# Nanobody design against ribosome-binding factor A

Target, ribosome-binding factor A from the Patescibacteria group: MSKRDQRLTEIIRELSAIFFSRQSNRQSLITVTAVESRERGGKAIILITVLPEDQEESALAFARRRLTDLRQYILENSRLGRVPFLKVMIDSGEKNRQKIDEIERKL

Starting nanobody, numbered sequentially along the chain: QVQLVESGGGLVQPGGRLRLSCAASGFDVSIFRMQWYRQSPGTERELVAAIIAIRGETDYGDSVKGRFTISRDNAKTTVYLEMNSLKPEDTATYYCSARIFGTDYWGRGTQVTVSS

Predicted starting complex, target first:
Amino acid sequence: MSKRDQRLTEIIRELSAIFFSRQSNRQSLITVTAVESRERGGKAIILITVLPEDQEESALAFARRRLTDLRQYILENSRLGRVPFLKVMIDSGEKNRQKIDEIERKL
Amino acid sequence: QVQLVESGGGLVQPGGRLRLSCAASGFDVSIFRMQWYRQSPGTERELVAAIIAIRGETDYGDSVKGRFTISRDNAKTTVYLEMNSLKPEDTATYYCSARIFGTDYWGRGTQVTVSS
């Protein structure tokens, strides 16, 4: 991953984490775990986990509805001249790792 | 509740200096773009300086570039405008501003008058 892509994804990760922490509904916690650049920086995929897990579908729908506002927040609060097309998805890898950690803790 | 309170304005001679302060409360100044605007009677409000969230990058209006410096102290939740080499045309009411998740907040302003 290029230094430009690293910079882009880190800025988006930092600002999206702040945005969702302040804009989450009171019934769930949305955590941004990673941002992946696609299409040479034309698209950014924001990966999230949701607690409790049974609020995942609702939280994802909320996050998707707020992507236009998130794009504006990133534009206003960074030096990015253009904000890529934003997509939000559940981080299946992080979700699986959390379940594995719970099993190992019980021995 | 979000509040912005400017202070530090006053009367100063040409070539003088002033430091404006914007005390912010009800939000974290480090995660939002903070701005100084000014307005003279009969003119539109114009951007003077901005400090961009998190990374602290700064922007300046052309007429003040090189003379004014915006900064912030996150521990004191305060944004500053250091004004050097002041000119009569800098005479204005200076406003602190923030947009917080789509809502604009403004202070009441502090008057700066540059006159001999």

All structures and effects on binding described here were computed, and none was tested by experiment.

## Round 1: Ile31→Met

Ile31→Met in CDR1 was predicted to diminish binding. Both residues made a backbone hydrogen bond to target Tyr73, but isoleucine rested against target Ile18, whereas methionine lay against Arg22. Giving up a hydrophobic partner for a longer, more flexible side chain may have been the cost. The starting design remained the reference, the design to beat.

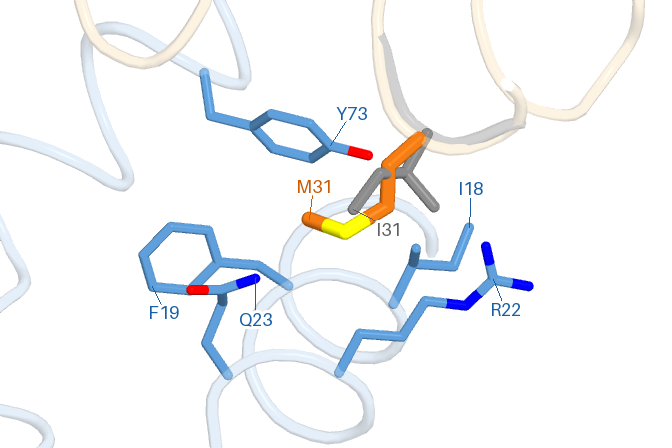
Ile31→Met near target Ile18, Arg22 and Tyr73, with the old binder laid onto the new pose, the old side chain gray, the new one orange and target residues blue. Each close-up shows one of several predicted models, with close polar atoms joined by dashes; the discussion ignores those that don't recur across predictions.

## Round 2: Phe32→Ser + Arg33→Lys + Ala53→Phe

With Phe32→Ser + Arg33→Lys + Ala53→Phe, the nanobody was far less likely to bind, by the model. In the reference, CDR1's Phe32 lay against target Tyr73, the backbone of Arg33 hydrogen-bonded to target Asn77, and CDR2's Ala53 touched that same asparagine. The variant had no reliable pose. Losing an aromatic contact or crowding Asn77 could have been responsible, but the replacements could not be judged separately.

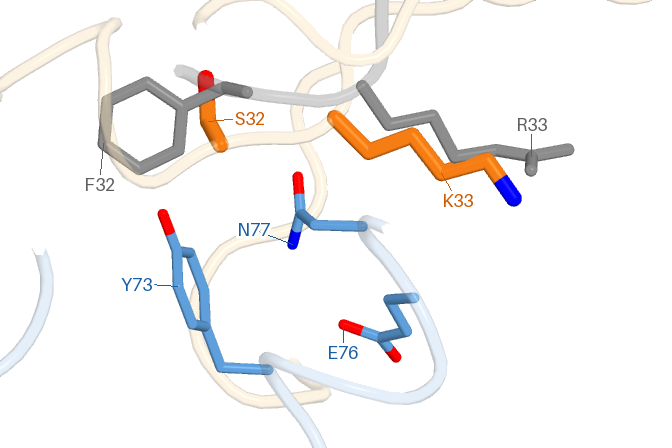
Arg33→Lys and Phe32→Ser beside target Tyr73, Glu76 and Asn77.

## Round 3: Glu57→Gln

Glu57→Gln in CDR2 was predicted to boost binding. Glutamate had only rested against Arg79, in a target loop, while glutamine kept that contact and added a hydrogen bond. Nearby, binder Ala53 and Ile54 gained backbone hydrogen bonds to target Asn77, and Ile54 settled against Asn77 while leaving Ile18. Removing a negative charge beside an arginine might seem unfavorable, but Glu57 had formed no salt bridge, and the neutral amide apparently let CDR2 sit better. This variant became the reference.

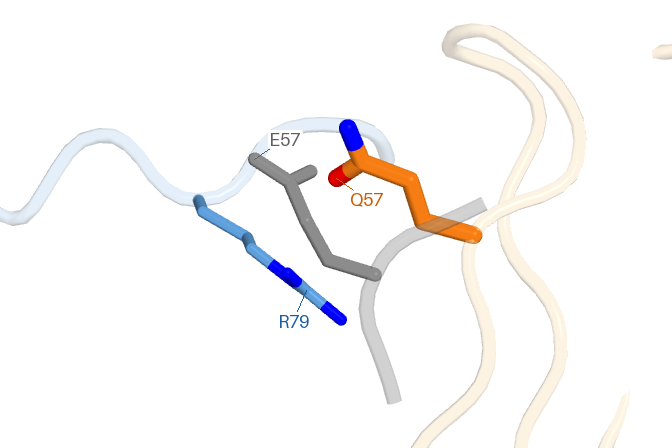
Glu57→Gln next to target Arg79.

## Round 4: Ile31→Leu + Gln57→Ser + Gly102→Leu

Ile31→Leu + Gln57→Ser + Gly102→Leu was far inferior by the score. In the reference, Ile31 touched target Ile18 and Arg22 and bonded through its backbone to Tyr73. Gln57 engaged target Arg79, and the backbone of Gly102 in CDR3 hydrogen-bonded to target Glu76. With all three loops altered, the model could not place the nanobody with confidence, and no single replacement could be blamed.

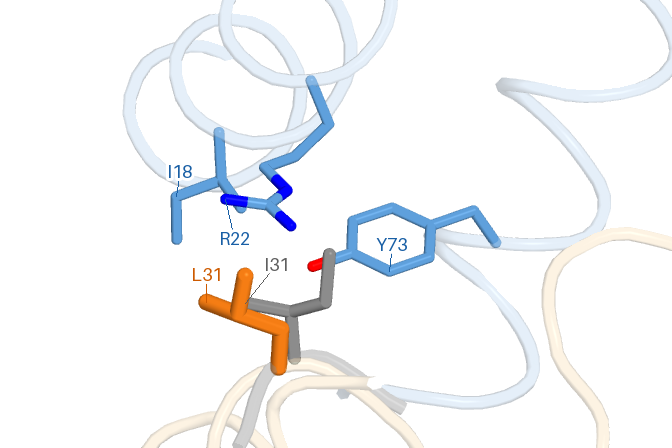
Ile31→Leu with target Ile18, Arg22 and Tyr73.

## Round 5: Arg55→Gly

Arg55→Gly in CDR2 was expected to hurt. Arginine had formed a salt bridge with Glu14 on a target helix, and glycine made no lasting contact. Neighboring binder Ile54 picked up target Ile11 but no longer rested on Asn77. The lost charge pair was the likeliest explanation, although glycine may also have loosened the loop. Arg55 was kept.

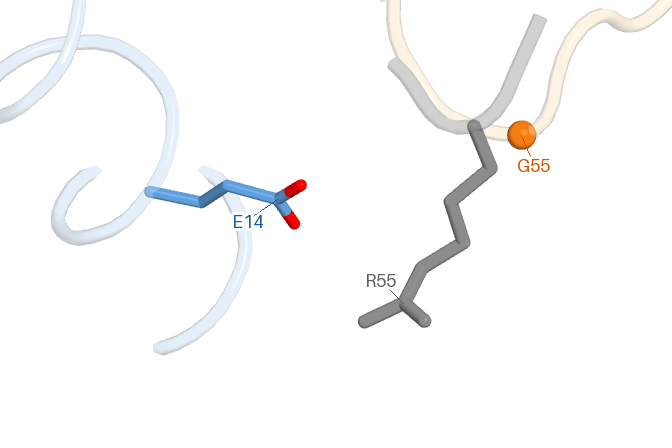
Arg55→Gly opposite target Glu14.

## Round 6: Asp28→Ile + Arg99→Pro + Phe101→Ser

The model rated Asp28→Ile + Arg99→Pro + Phe101→Ser far less likely to bind. CDR1's Asp28 had formed a salt bridge with target Arg22. In CDR3, Arg99 had lain against target Glu76, and Phe101 against Phe19 and Tyr73, with a backbone hydrogen bond to Glu76. No dependable pose emerged for the variant. It removed two charges and an aromatic ring and constrained the backbone with proline, any of which might have mattered.

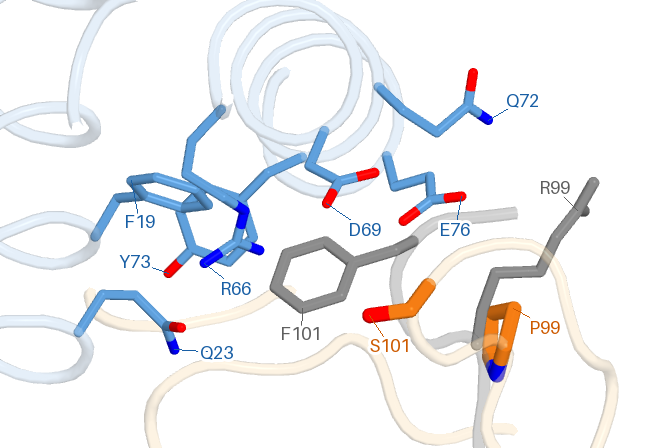
Phe101→Ser and Arg99→Pro near target Phe19, Tyr73 and Glu76, with the variant laid onto the earlier design's pose.

## Round 7: Phe32→Leu

Phe32→Leu was predicted to diminish binding sharply. Phenylalanine had lain against target Tyr73, but leucine met Asn77 instead, and the nanobody shifted. Binder Asp28 traded its salt bridge with target Arg22 for one with Arg66, and Ile31 left Ile18 and Arg22. Binder Phe27 gained a backbone hydrogen bond to Arg22 and Val29 reached target Phe19, without making up the loss. The ring at position 32 seemed to hold CDR1 in place in a way that an aliphatic side chain could not.

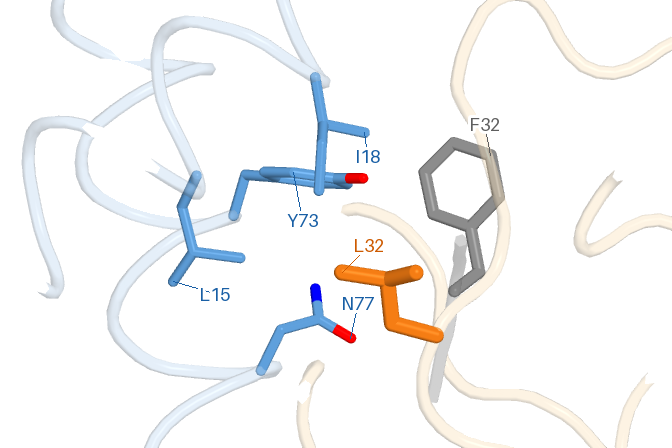
Phe32→Leu among target Leu15, Ile18, Tyr73 and Asn77.

## Round 8: Arg99→Tyr

Arg99→Tyr was expected to hurt badly. Arginine had rested against target Glu76, and with tyrosine the model found no convincing arrangement of the complex. A rigid, neutral ring may suit this acidic neighbor poorly compared with a flexible, positive side chain, though there was no pose to confirm that. The reference stood.

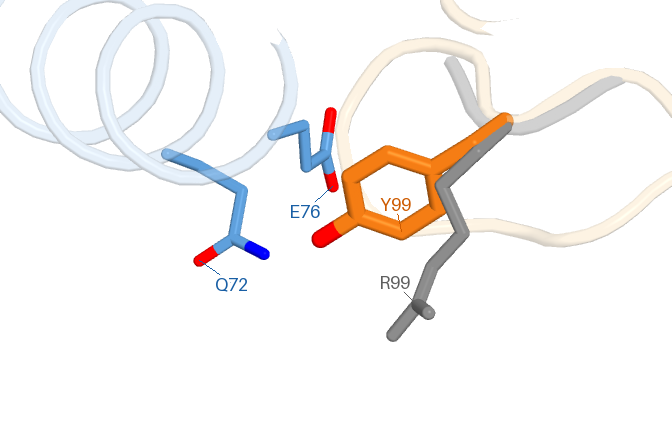
Arg99→Tyr near target Gln72 and Glu76, with the variant laid onto the earlier design's pose.

## Round 9: Asp59→Arg

By the score, Asp59→Arg in CDR2 was far inferior. Aspartate had made a salt bridge with target Arg79, whereas arginine found no stable partner. The backbone hydrogen bond from binder Phe101 to target Glu76 also disappeared. Reversing the charge probably turned attraction to Arg79 into repulsion, so that the effect spread beyond CDR2. Asp59 was retained.

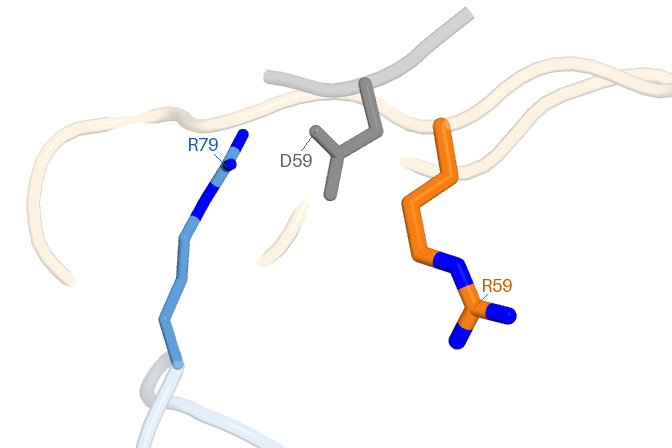
Asp59→Arg beside target Arg79.

## Round 10: Ile54→Leu

Ile54→Leu in CDR2 made the nanobody more likely to bind, by the model. Isoleucine had touched target Glu14, Leu15, Asn77 and Ser78, and shared a backbone-to-backbone hydrogen bond with Asn77. Leucine gave up its contacts with Asn77, kept the others and reached Ile11. Because it branches farther from the backbone, it plausibly fitted the helical hydrophobic patch at Ile11 and Leu15 better. The new reference carried Gln57 and Leu54.

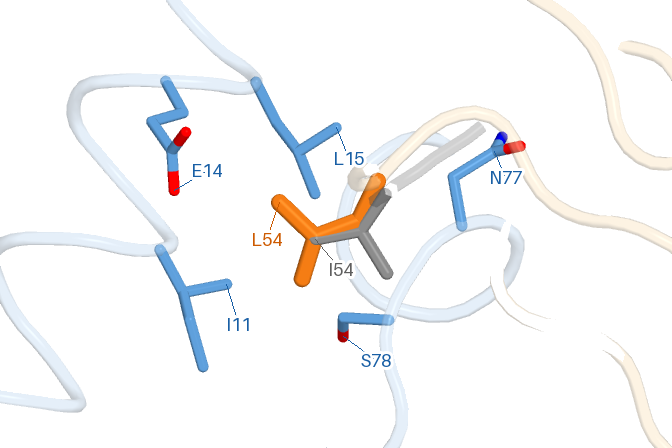
Ile54→Leu with target Ile11, Glu14, Leu15, Asn77 and Ser78.

## Round 11: Gly102→Leu

Taken alone, Gly102→Leu was predicted to diminish binding greatly. Leucine preserved glycine's backbone hydrogen bond to target Glu76 and added packing against Gln72 and Glu76, so the contacts did not explain the result. Perhaps CDR3 needed glycine's backbone freedom, or a greasy side chain was ill suited to these polar neighbors. Gly102 stayed.

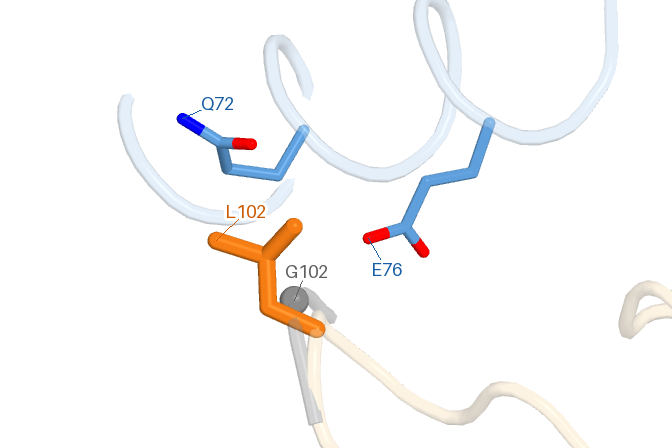
Gly102→Leu against target Gln72 and Glu76.

## Round 12: Ser30→Glu + Phe32→Leu + Gln57→Glu

Ser30→Glu + Phe32→Leu + Gln57→Glu was expected to hurt considerably. CDR1's Ser30 had only grazed target Arg22, while Glu30 made a backbone hydrogen bond to Tyr73. Leu32 again left Tyr73 for Asn77, now also bonding to it through the backbone. Gln57 had simply rested on target Arg79 in this reference, and Glu57 added a salt bridge. However, binder Asp28 and Ile31 both lost Arg22, and Ile31 lost its hydrogen bond to Tyr73. The disturbance resembled round 7, making Leu32 a likely contributor, although the glutamates could have added to it.

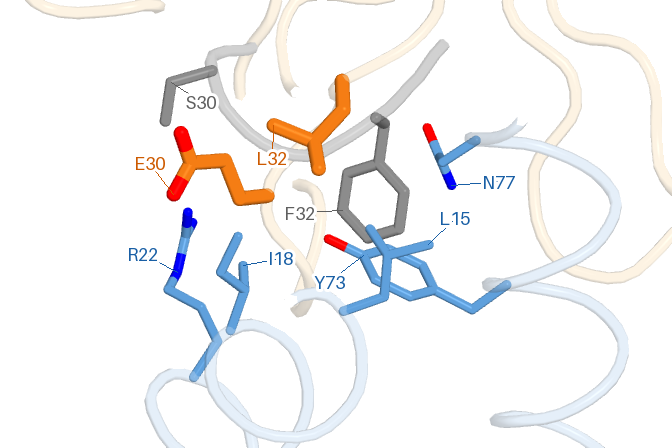
Phe32→Leu and Ser30→Glu near target Ile18, Arg22, Tyr73 and Asn77.

## Round 13: Gly102→Asn

Gly102→Asn was inferior by the score. Asparagine touched and hydrogen-bonded to target Gln72, but glycine's backbone bond to Glu76 was gone. This polar side chain cost less than leucine had, yet both fell short of glycine. That suggested that the loop favored flexibility or minimal bulk here over additional contacts, and the reference was unchanged.

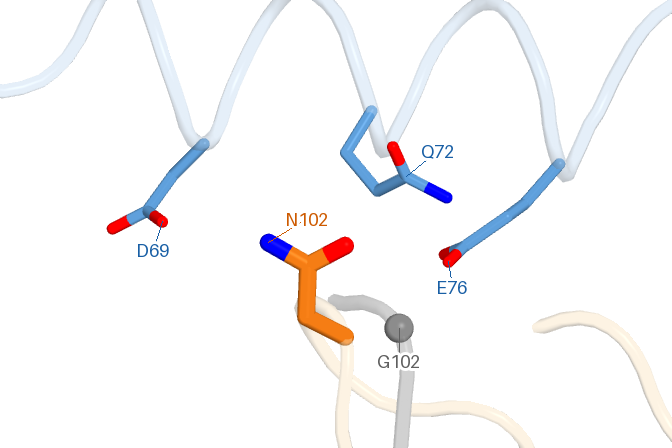
Gly102→Asn beside target Asp69, Gln72 and Glu76.

## Round 14: Arg99→Asn

Arg99→Asn left the nanobody less likely to bind, by the model. Asparagine still touched target Glu76, as arginine had, but binder Phe101 and Gly102 both lost their backbone hydrogen bonds to that glutamate. Together with the tyrosine result, this suggested that a long, positive side chain at position 99 helped hold CDR3 against Glu76.

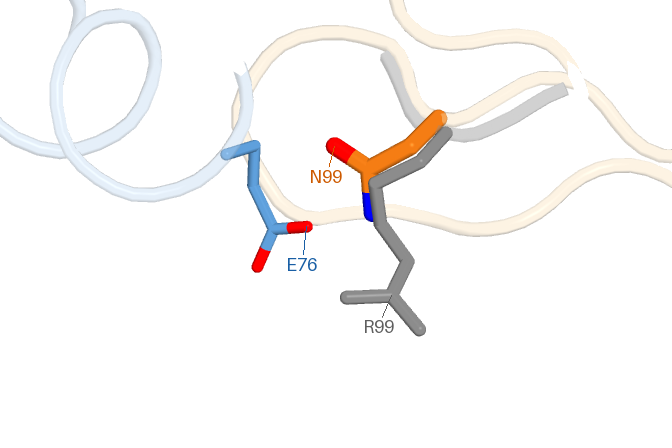
Arg99→Asn next to target Glu76.

## Round 15: Thr58→Gln

Thr58→Gln in CDR2 was predicted to leave binding about the same. Both residues hydrogen-bonded to target Arg79 through the backbone, which probably explained why the side chain mattered little. With no advantage to the replacement, Thr58 was kept.

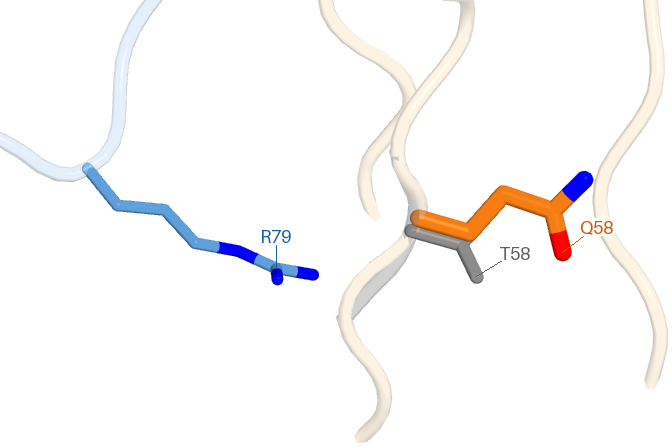
Thr58→Gln beside target Arg79.

## Round 16: Ser30→Asn + Leu54→Phe + Arg99→Lys

Ser30→Asn + Leu54→Phe + Arg99→Lys was predicted to boost binding. Asn30 made no persistent contact, where serine had brushed target Arg22. Phe54 kept leucine's contacts with target Ile11, Glu14 and Leu15, left Ser78 and restored the backbone-to-backbone hydrogen bond with Asn77. Lys99 lay against target Glu76 like arginine, preserving the positive charge. Elsewhere, binder Arg55 gained a salt bridge with target Glu10, and Phe101 lost contact with Asp69. Better seating of CDR2 was a plausible reason for the gain, but no replacement was isolated. All three were carried forward.

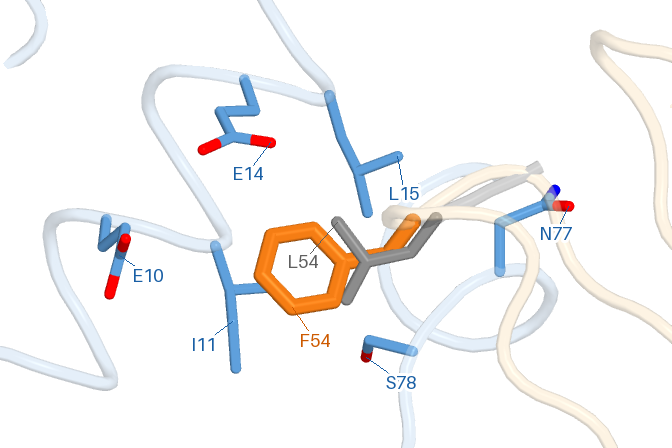
Leu54→Phe among target Glu10, Ile11, Glu14, Leu15, Asn77 and Ser78.

## The resulting design

The round 16 variant was the best overall, carrying Ser30→Asn + Ile54→Phe + Glu57→Gln + Arg99→Lys relative to the start. By the model, it was far more likely to bind than the starting nanobody, and its interface was predicted with confidence.

Final sequence: QVQLVESGGGLVQPGGRLRLSCAASGFDVNIFRMQWYRQSPGTERELVAAIIAFRGQTDYGDSVKGRFTISRDNAKTTVYLEMNSLKPEDTATYYCSAKIFGTDYWGRGTQVTVSS

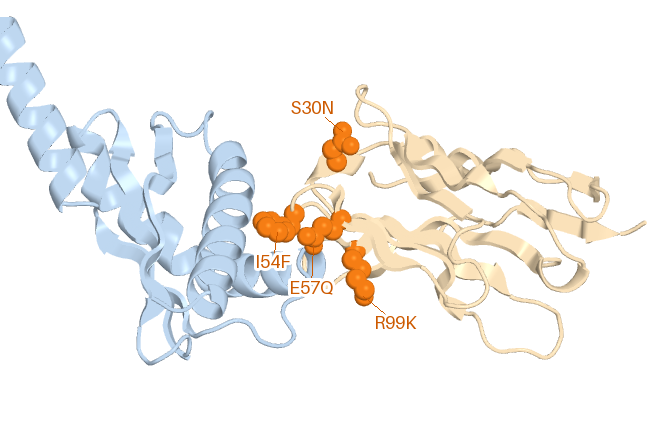
The whole final complex, with the target pale blue, the binder pale orange and side chains that differ from the start as orange spheres.

## What the predictions favored for this target

In CDR1, the predictions favored the aromatic Phe32 against target Tyr73, with the branched, hydrophobic Ile31 on Ile18 and Arg22. The acidic Asp28 paired with target Arg22, although it was never changed alone.

In CDR2, they favored a hydrophobic residue at position 54 that reached target Ile11 and Leu15: leucine or, in combination, phenylalanine. The positive Arg55 suited target Glu10 and Glu14. Near target Arg79, they preferred neutral glutamine at 57 and aspartate over arginine at 59, though Asp59 was not among the final contacts. Position 58 tolerated a different polar side chain, and the backbones of binder residues 33, 53 and 54 held target Asn77.

In CDR3, they favored arginine or lysine at 99 and glycine at 102 beside target Glu76. Phe101, also never changed alone, covered target Phe19 and Tyr73.

The choices to avoid, by the model, were methionine at 31, leucine at 32, glycine at 55, a positive charge at 59, tyrosine or asparagine at 99, and leucine or asparagine at 102, even where they added contacts.